# Shaping a minibinder against a VapC toxin

The target is a bacterial VapC family toxin from a type II toxin-antitoxin system: MIILDTHTLIWFIMNDVKLSNNAKKLVVSSEAVFVSVATLWEIAIKMSIGKLSLDGDFDDLFPAQLLANELKVLPIHVDHLSQVSQLPLHHRDPFDRLIIAQGMVENMPIISRDAAFDAYPVKRIW

The starting binder has 65 residues: DDDDSSRSEADRASLRIAAAAFALFVRPRNGDPSDPEELALRYETDDDAYREAMREMAEWIAETD

The two are predicted to dock like this:
């Protein structure tokens, strides 16, 4: 089981060259690939305020993309919130901190280009 | 646009916990509990606190390029 960070999901959906070949292979070949509700929330907000533009509205695009790529949505639980409260401050996006906390609590590797994740006790794959 | 009743209760609960995480990490407020479980309960039951956190998060995203 693996979890994608926000940029990984965006680059995968856009078929962007910034997605590493290893990450692309893992997303396609893994039996259970998760996307956090935190990622979907960040994308929805960015699209609503014009900071992110994709081909289509959030409500049209993301249900279809999750289904087509067999991506599972990872809910956020209180245990994840408790873990966030304990993370050291390494100048991180609050959405990324939630994803890191979920990776720690659920024992999931995180597909992320951001080496700053390595400061936390999570497995990062790129 | 059609079947809003098909939206997952788990997704809505997750958003309230995410709002609590934003309040805890990005903008701690006087009066919010410091205990994560109590904080999550606050945002589960207090629609005004939840809506304020959503507004503040959108502002935070707009301010950070």
């Amino acid at each position: 089981m693996i979890i994608l960070d926000t940029h990984t999901l965006i680059w995968f959906i856009m078929n962007d060259v910034k997605l590493s070949n290893n990450a692309k292979k893992l997303v396609v070949s893994s039996e259970a690939v998760f996307v956090s509700v935190a990622t979907l929330w960040e994308i929805a907000i960015k699209m609503s305020i014009g900071k992110l533009s994709l081909d289509g509205d959030f409500d049209d695009l993301f249900p279809a993309q999750l289904l087509a790529n067999e991506l599972k949505v990872l809910p956020i639980h209180v245990d994840h919130l408790s873990q966030v409260s304990q993370l050291p401050l390494h100048h991180r996006d609050p959405f990324d901190r939630l994803i890191i906390a979920q990776g720690m609590v659920e024992n999931m590797p995180i597909i992320s280009r951001d080496a700053a994740f390595d400061a936390y006790p999570v497995k990062r794959i790129w | 646009d059609d079947d809003d009743s098909s939206r997952s209760e788990a997704d809505r609960a997750s958003l309230r916990i995410a709002a609590a995480a934003f309040a805890l990490f990005v903008r701690p407020r006087n009066g919010d509990p410091s205990d994560p479980e109590e904080l999550a309960l606050r945002y589960e039951t207090d629609d005004d606190a939840y809506r304020e956190a959503m507004r503040e998060m959108a502002e935070w995203i707009a301010e950070t390029d």

The site is largely helical. Target V37, W41 and I45 offer nonpolar surface, as do I76, L81, P94 and F95, with charged residues such as K51 and R97 in the vicinity. The binder meets it mainly through its first and third helices.

Every structure and binding outcome here comes from computation, not experiment. Each trial makes replacements in the template, the best binder so far.

## 1. A20D, A21F, I61V and D65T

Binder A20 grazes target L81, A21 rests on L98, I61 lies against I45, K46, I49 and F95, and D65 forms a salt bridge with K51. Do these replacements leave predicted binding intact?

No, they impair it. The variant has no reliable pose, so the cause is unclear, though phenylalanine may crowd a space suited to alanine.

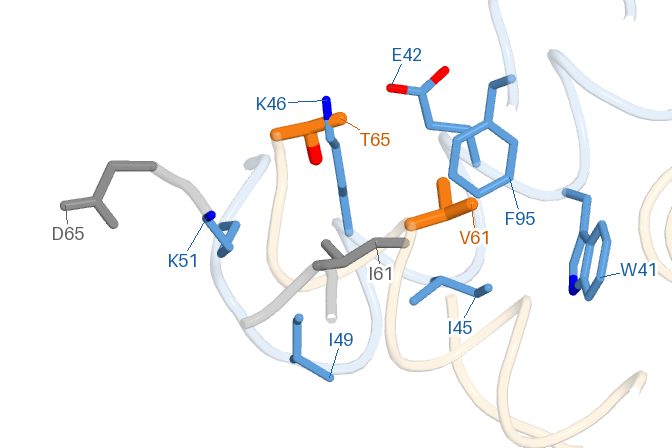
I61V and D65T are overlaid on the template's pose near target I45, I49 and K51, with old side chains gray, new ones orange and target residues blue. Dashes in these pictures mark polar contacts in a single prediction; a bond that most other predictions lack is treated as absent in the text.

## 2. A18I, P36V, M54F and D65Q

Binder A18 and M54 both touch target W41, P36 meets L81 and S82, and D65 pairs with K51. Is predicted binding unchanged?

No, it goes down, again without a dependable pose. Extra branching and bulk around target W41 could be responsible, but nothing isolates that.

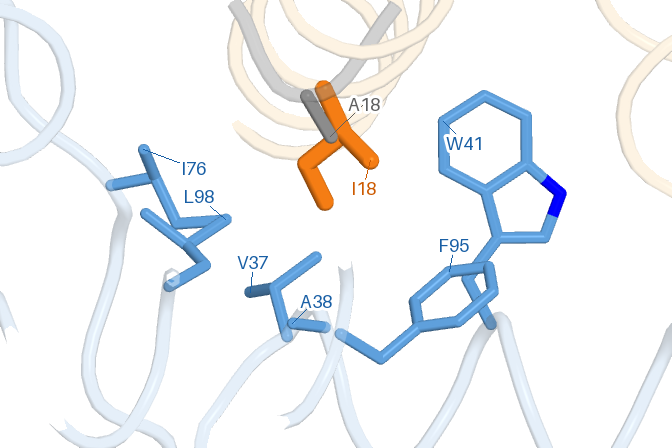
A18I is shown near target V37, W41 and I76.

## 3. S5R, R7F, I17L and I61V

Binder S5 and R7 make no lasting contact. I17 lies on target I76, H77 and L81, and I61 on I45, K46, I49 and F95. Tighter or looser predicted binding?

Tighter, and this becomes the template. F7 reaches target L40, F58, F62 and P63, while V61 keeps its predecessor's partners and L17 keeps I76 and H77. Covering a new hydrophobic patch plausibly helps, though the replacements share the credit.

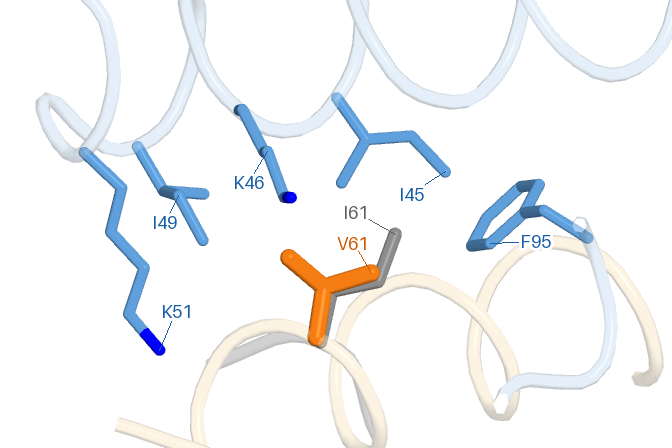
I61V is shown among target I45, K46, I49 and F95.

## 4. S6G

Binder S6, in the opening loop, brushes target P63. Does glycine leave predicted binding intact?

Yes, and it improves it, so G6 stays. It only skims target D59, but binder F7 gains W41 as A18 and A19 lose it. Glycine's flexibility may let the neighboring ring settle better.

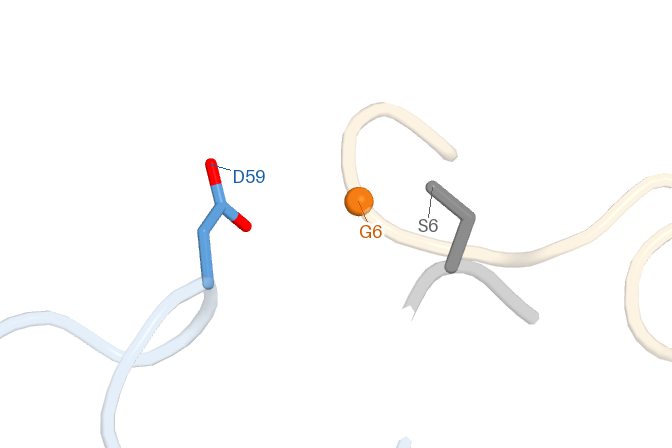
S6G is shown near target D59, with the old binder overlaid on the new pose.

## 5. R5N, L24N and P36T

Binder R5 grazes target D59, L24 rests on S85, and P36 on S82. Does predicted binding stay the same?

No, it falls sharply, and no trustworthy pose emerges. Asparagine is a poorer helix former than leucine, and losing proline may loosen the second helix, but both explanations are conjecture.

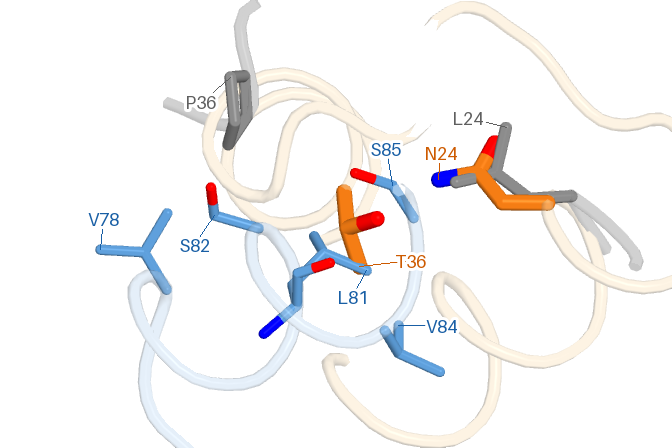
P36T and L24N are overlaid on the template's pose near target L81, S82 and S85.

## 6. D4L, P36G and D65Y

Binder D4 lightly touches target W41, P36 sits on S82, and D65 just reaches K51. Is binding predicted to tighten or loosen?

It loosens greatly. L4 finds target L40 and F58, and Y65 hydrogen bonds to D93, but G36 makes only faint contact, and binder F7 leaves W41. The new contacts may come at the expense of better ones.

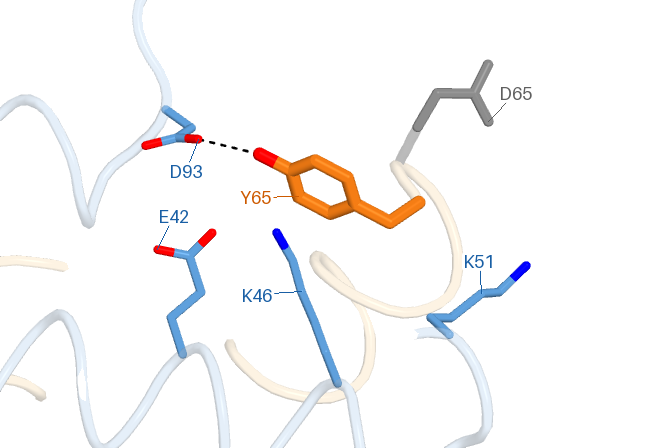
D65Y is shown near target K46, K51 and D93.

## 7. D3L

Binder D3 lies against target W41. Does leucine here preserve predicted binding?

Yes, and it strengthens it, so L3 joins the template. Its contacts with target W41, A44, I45 and S48 are light, and binder F7 loses W41. The benefit may come from removing a charge from beside nonpolar surface, where it is costly to shed water.

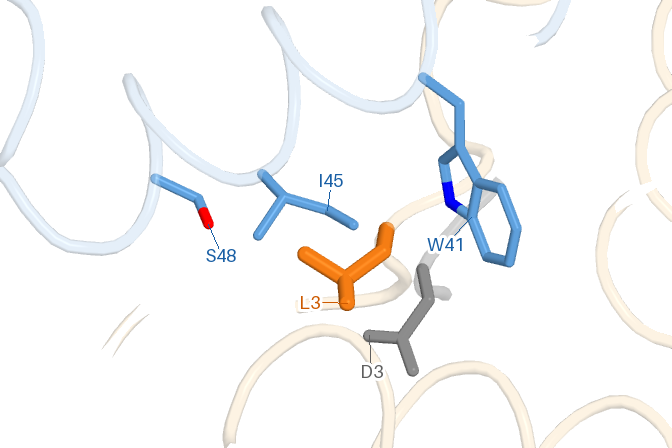
D3L is shown beside target W41, I45 and S48.

## 8. F25W, P28E and E37R

Binder F25 touches target L89, R92, P94 and R97, P28 has no steady partner, and E37 rests on V78. Is predicted binding unchanged?

No, it goes up, and all three are kept. W25 retains target R92, P94 and R97, and R37 retains V78. E28 takes up L89 and forms a salt bridge with R97, a charge pairing that may contribute to the gain.

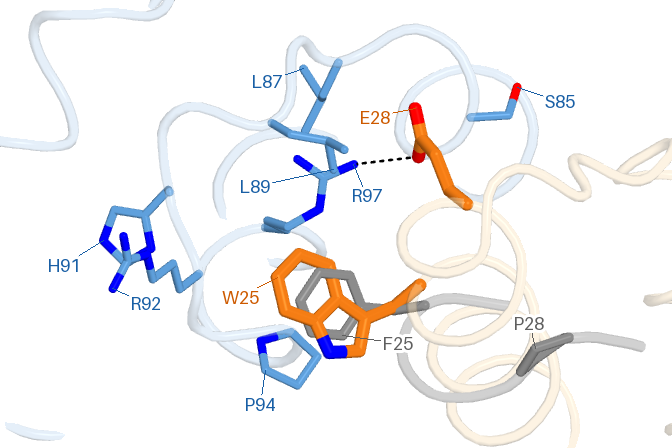
F25W and P28E are shown near target L89, R92, P94 and R97.

## 9. L15A

Binder L15 nestles against target V37 and W41. Tighter or looser predicted binding with alanine?

Much looser. A15 hardly reaches either residue, and binder L3 loses its backbone hydrogen bond to target W41. A methyl group probably cannot fill the hydrophobic space that leucine occupies.

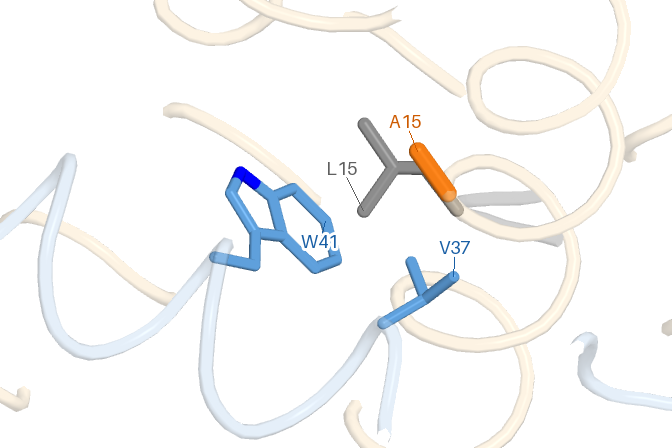
L15A is shown against target V37 and W41.

## 10. D11Q, M57Q, A58V and D65N

Binder D11 touches target V37, M57 lies on W41 and F95, A58 skims W41 and I45, and D65 pairs with K51. Does predicted binding come through intact?

Yes, and it improves, giving a new template. Q57 hydrogen bonds to target W41 and V58 settles on I45, while Q11 and N65 touch only lightly. The new bond and packing may outweigh the lost salt bridge.

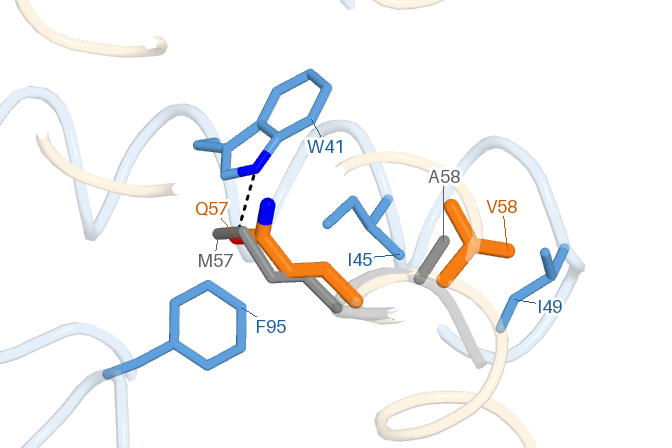
M57Q and A58V are shown near target W41, I45 and F95.

## 11. L3Y, F7Y, A18G and V58A

Binder L3 covers target W41 and I45, and F7 spans V37, L40, W41, A44 and F58. A18 grazes I76 and L98, and V58 meets I45. Is predicted binding unaffected?

No, it drops steeply. Y7 keeps only target F58, Y3 only W41, and A58 scarcely reaches I45. Tyrosine's hydroxyl may suit this greasy patch poorly, though the other replacements could also matter.

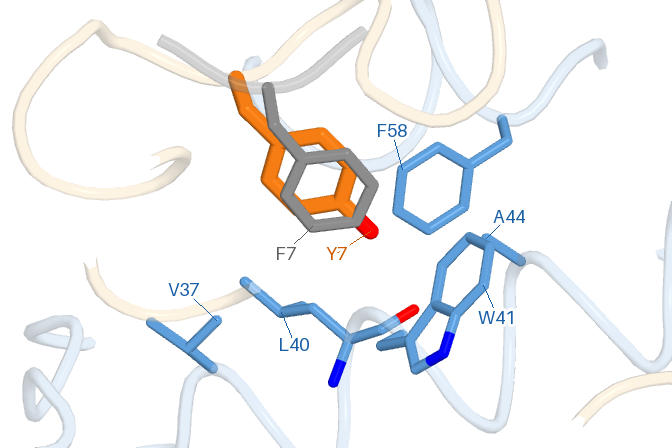
F7Y is shown near target V37, L40, W41, A44 and F58.

## 12. L15A

In the current template, binder L15 still contacts target V37 and W41. Does alanine tighten or loosen predicted binding here?

It loosens it greatly. A15 keeps target W41 but loses V37, and binder F7 slips off A44. Leucine may support its neighbors as well as making its own contacts.

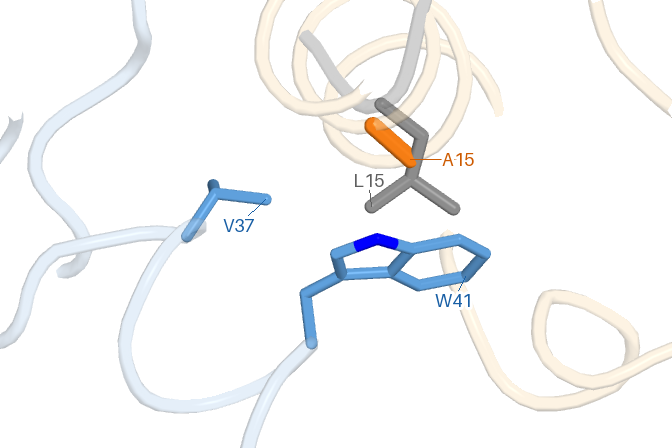
L15A is shown beside target V37 and W41.

## 13. G6H, Q11W, W25L and W60I

Binder G6 brushes target D59, and Q11 brushes V37 and V73. W25 lies on P94 and R97 and hydrogen bonds to the R92 backbone, while W60 covers D93, P94 and F95. Is predicted binding left intact?

No, it is severely impaired. H6 and W11 gain contacts, but L25 lacks the hydrogen bond and I60 has no stable partner. Losing both broad rings around target P94 is a likely cost.

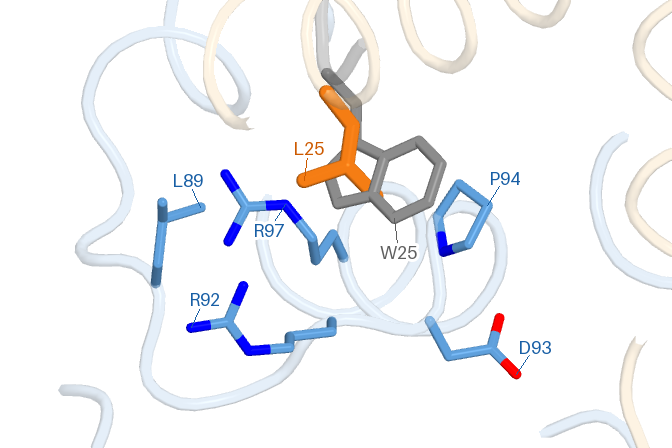
W25L is shown near target R92, P94 and R97.

## 14. L17A, V58L, A62G and T64S

Binder L17 lies on target I76, H77 and L81, and V58 on I45. A62 makes a backbone hydrogen bond with K51, which T64 skims. Is predicted binding unchanged?

No, it goes far down. Without a credible pose, lost packing at binder position 17 and a helix weakened by glycine remain only possibilities.

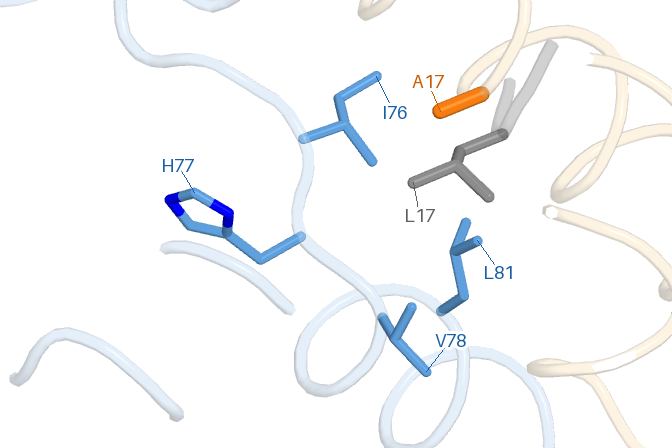
L17A is shown near target I76, H77 and L81.

## 15. R12Q, L15A, E28Q and T64N

Binder R12 has no regular partner, L15 meets target V37 and W41, E28 pairs with R97, and T64 grazes K51. Tighter or looser predicted binding?

Looser. A15 loses target V37, and Q28 trades its salt bridge for a hydrogen bond to the S85 backbone. Since L15A hurts on its own, the salt bridge's value remains uncertain.

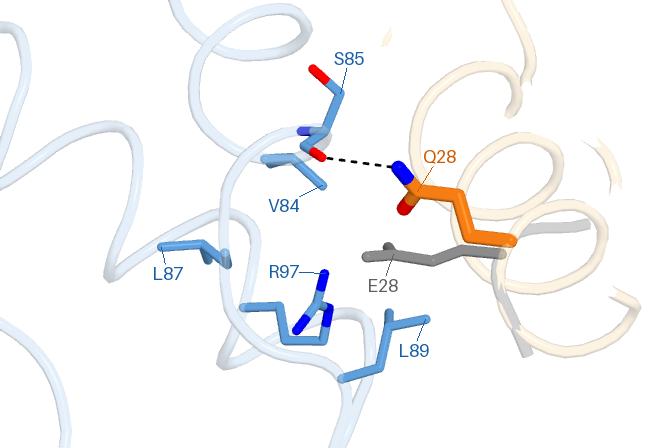
E28Q is shown near target S85, L89 and R97.

## 16. S14G, A40V, Q57Y and W60M

Binder S14 hydrogen bonds to the backbone of target I76, and Q57 to W41. A40 touches V78, and W60 covers D93, P94 and F95. Does predicted binding hold up?

No, it suffers badly, and the pose is unreliable. Removing serine's hydroxyl and tryptophan's ring could both matter, but their effects cannot be separated.

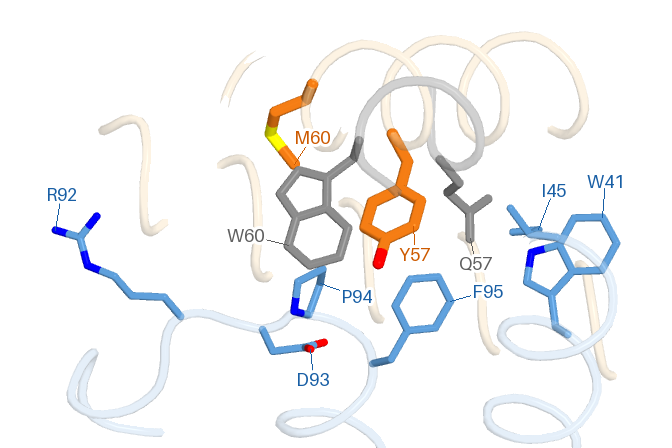
Q57Y and W60M are overlaid on the template's pose near target W41, P94 and F95.

## 17. D46N

Binder D46 sits in a loop with no lasting target contact. Does asparagine leave predicted binding unchanged?

Yes, essentially, and the template is retained. N46 also stays clear of the target, which probably explains why the charge matters little.

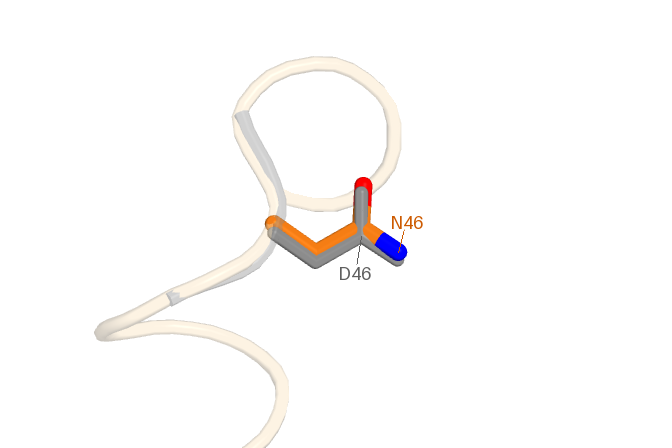
D46N is shown with no target residue close enough to draw.

## 18. A10D, L15A and M54V

Binder A10 has no steady contact, L15 touches target V37 and W41, and M54 touches W41. Is predicted binding tighter or looser?

Far looser. D10 finds no partner, and V54 and A15 keep target W41, but A15 loses V37. The shortened side chain at position 15 could well account for the decline.

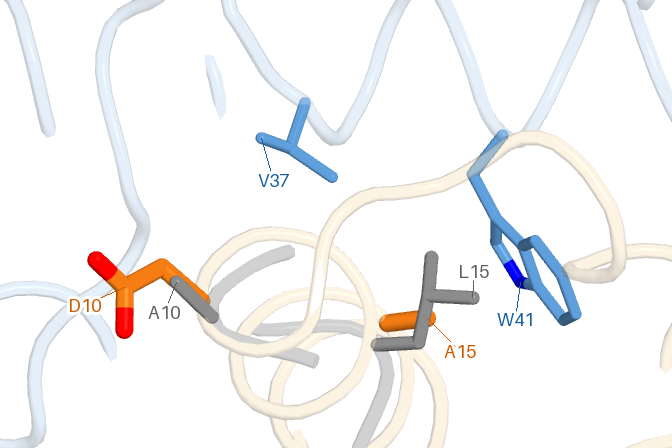
L15A and A10D are shown with target V37 and W41.

## What this target favors

The best design comes from trial 10 and is predicted to bind far better than the start, with a confidently modelled interface: DDLDRGFSEAQRASLRLAAAAFALWVRERNGDPSDPRELALRYETDDDAYREAMREQVEWVAETN

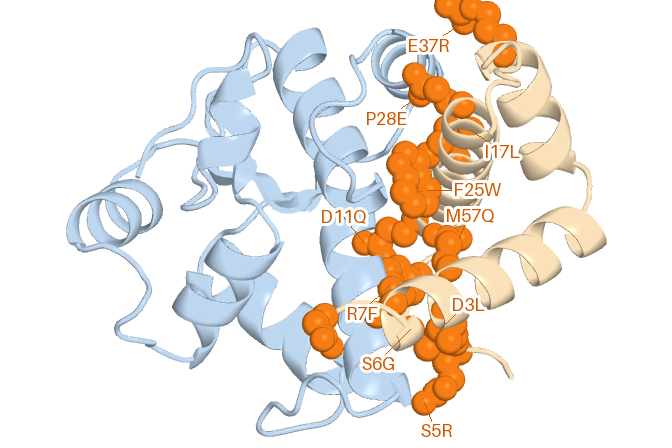
The final complex shows the target in pale blue and the binder in pale orange, with side chains that differ from the start as orange spheres.

The predictions favor hydrophobic cover around target V37, W41 and I45. Single replacements give the firmest evidence: leucine over alanine at binder position 15, leucine over aspartate at 3, and glycine over serine at 6.

The remaining preferences rest on grouped replacements and modelled contacts. Binder F7, M54, V58 and V61 extend that nonpolar cover, L17 lies on target I76 and L81, and the large rings of W25 and W60 meet P94. Polar side chains fit where they have partners: binder S14 with the target I76 backbone, Q57 with W41, and R5, E28 and R37 with the opposite charges of D59, R97 and D79.

Above all, the predictions argue against trimming binder L15. More tentatively, they discourage tyrosine at 7, shrinking L17, W25 or W60, and replacing P36. Added contacts elsewhere do not reliably make up for such changes.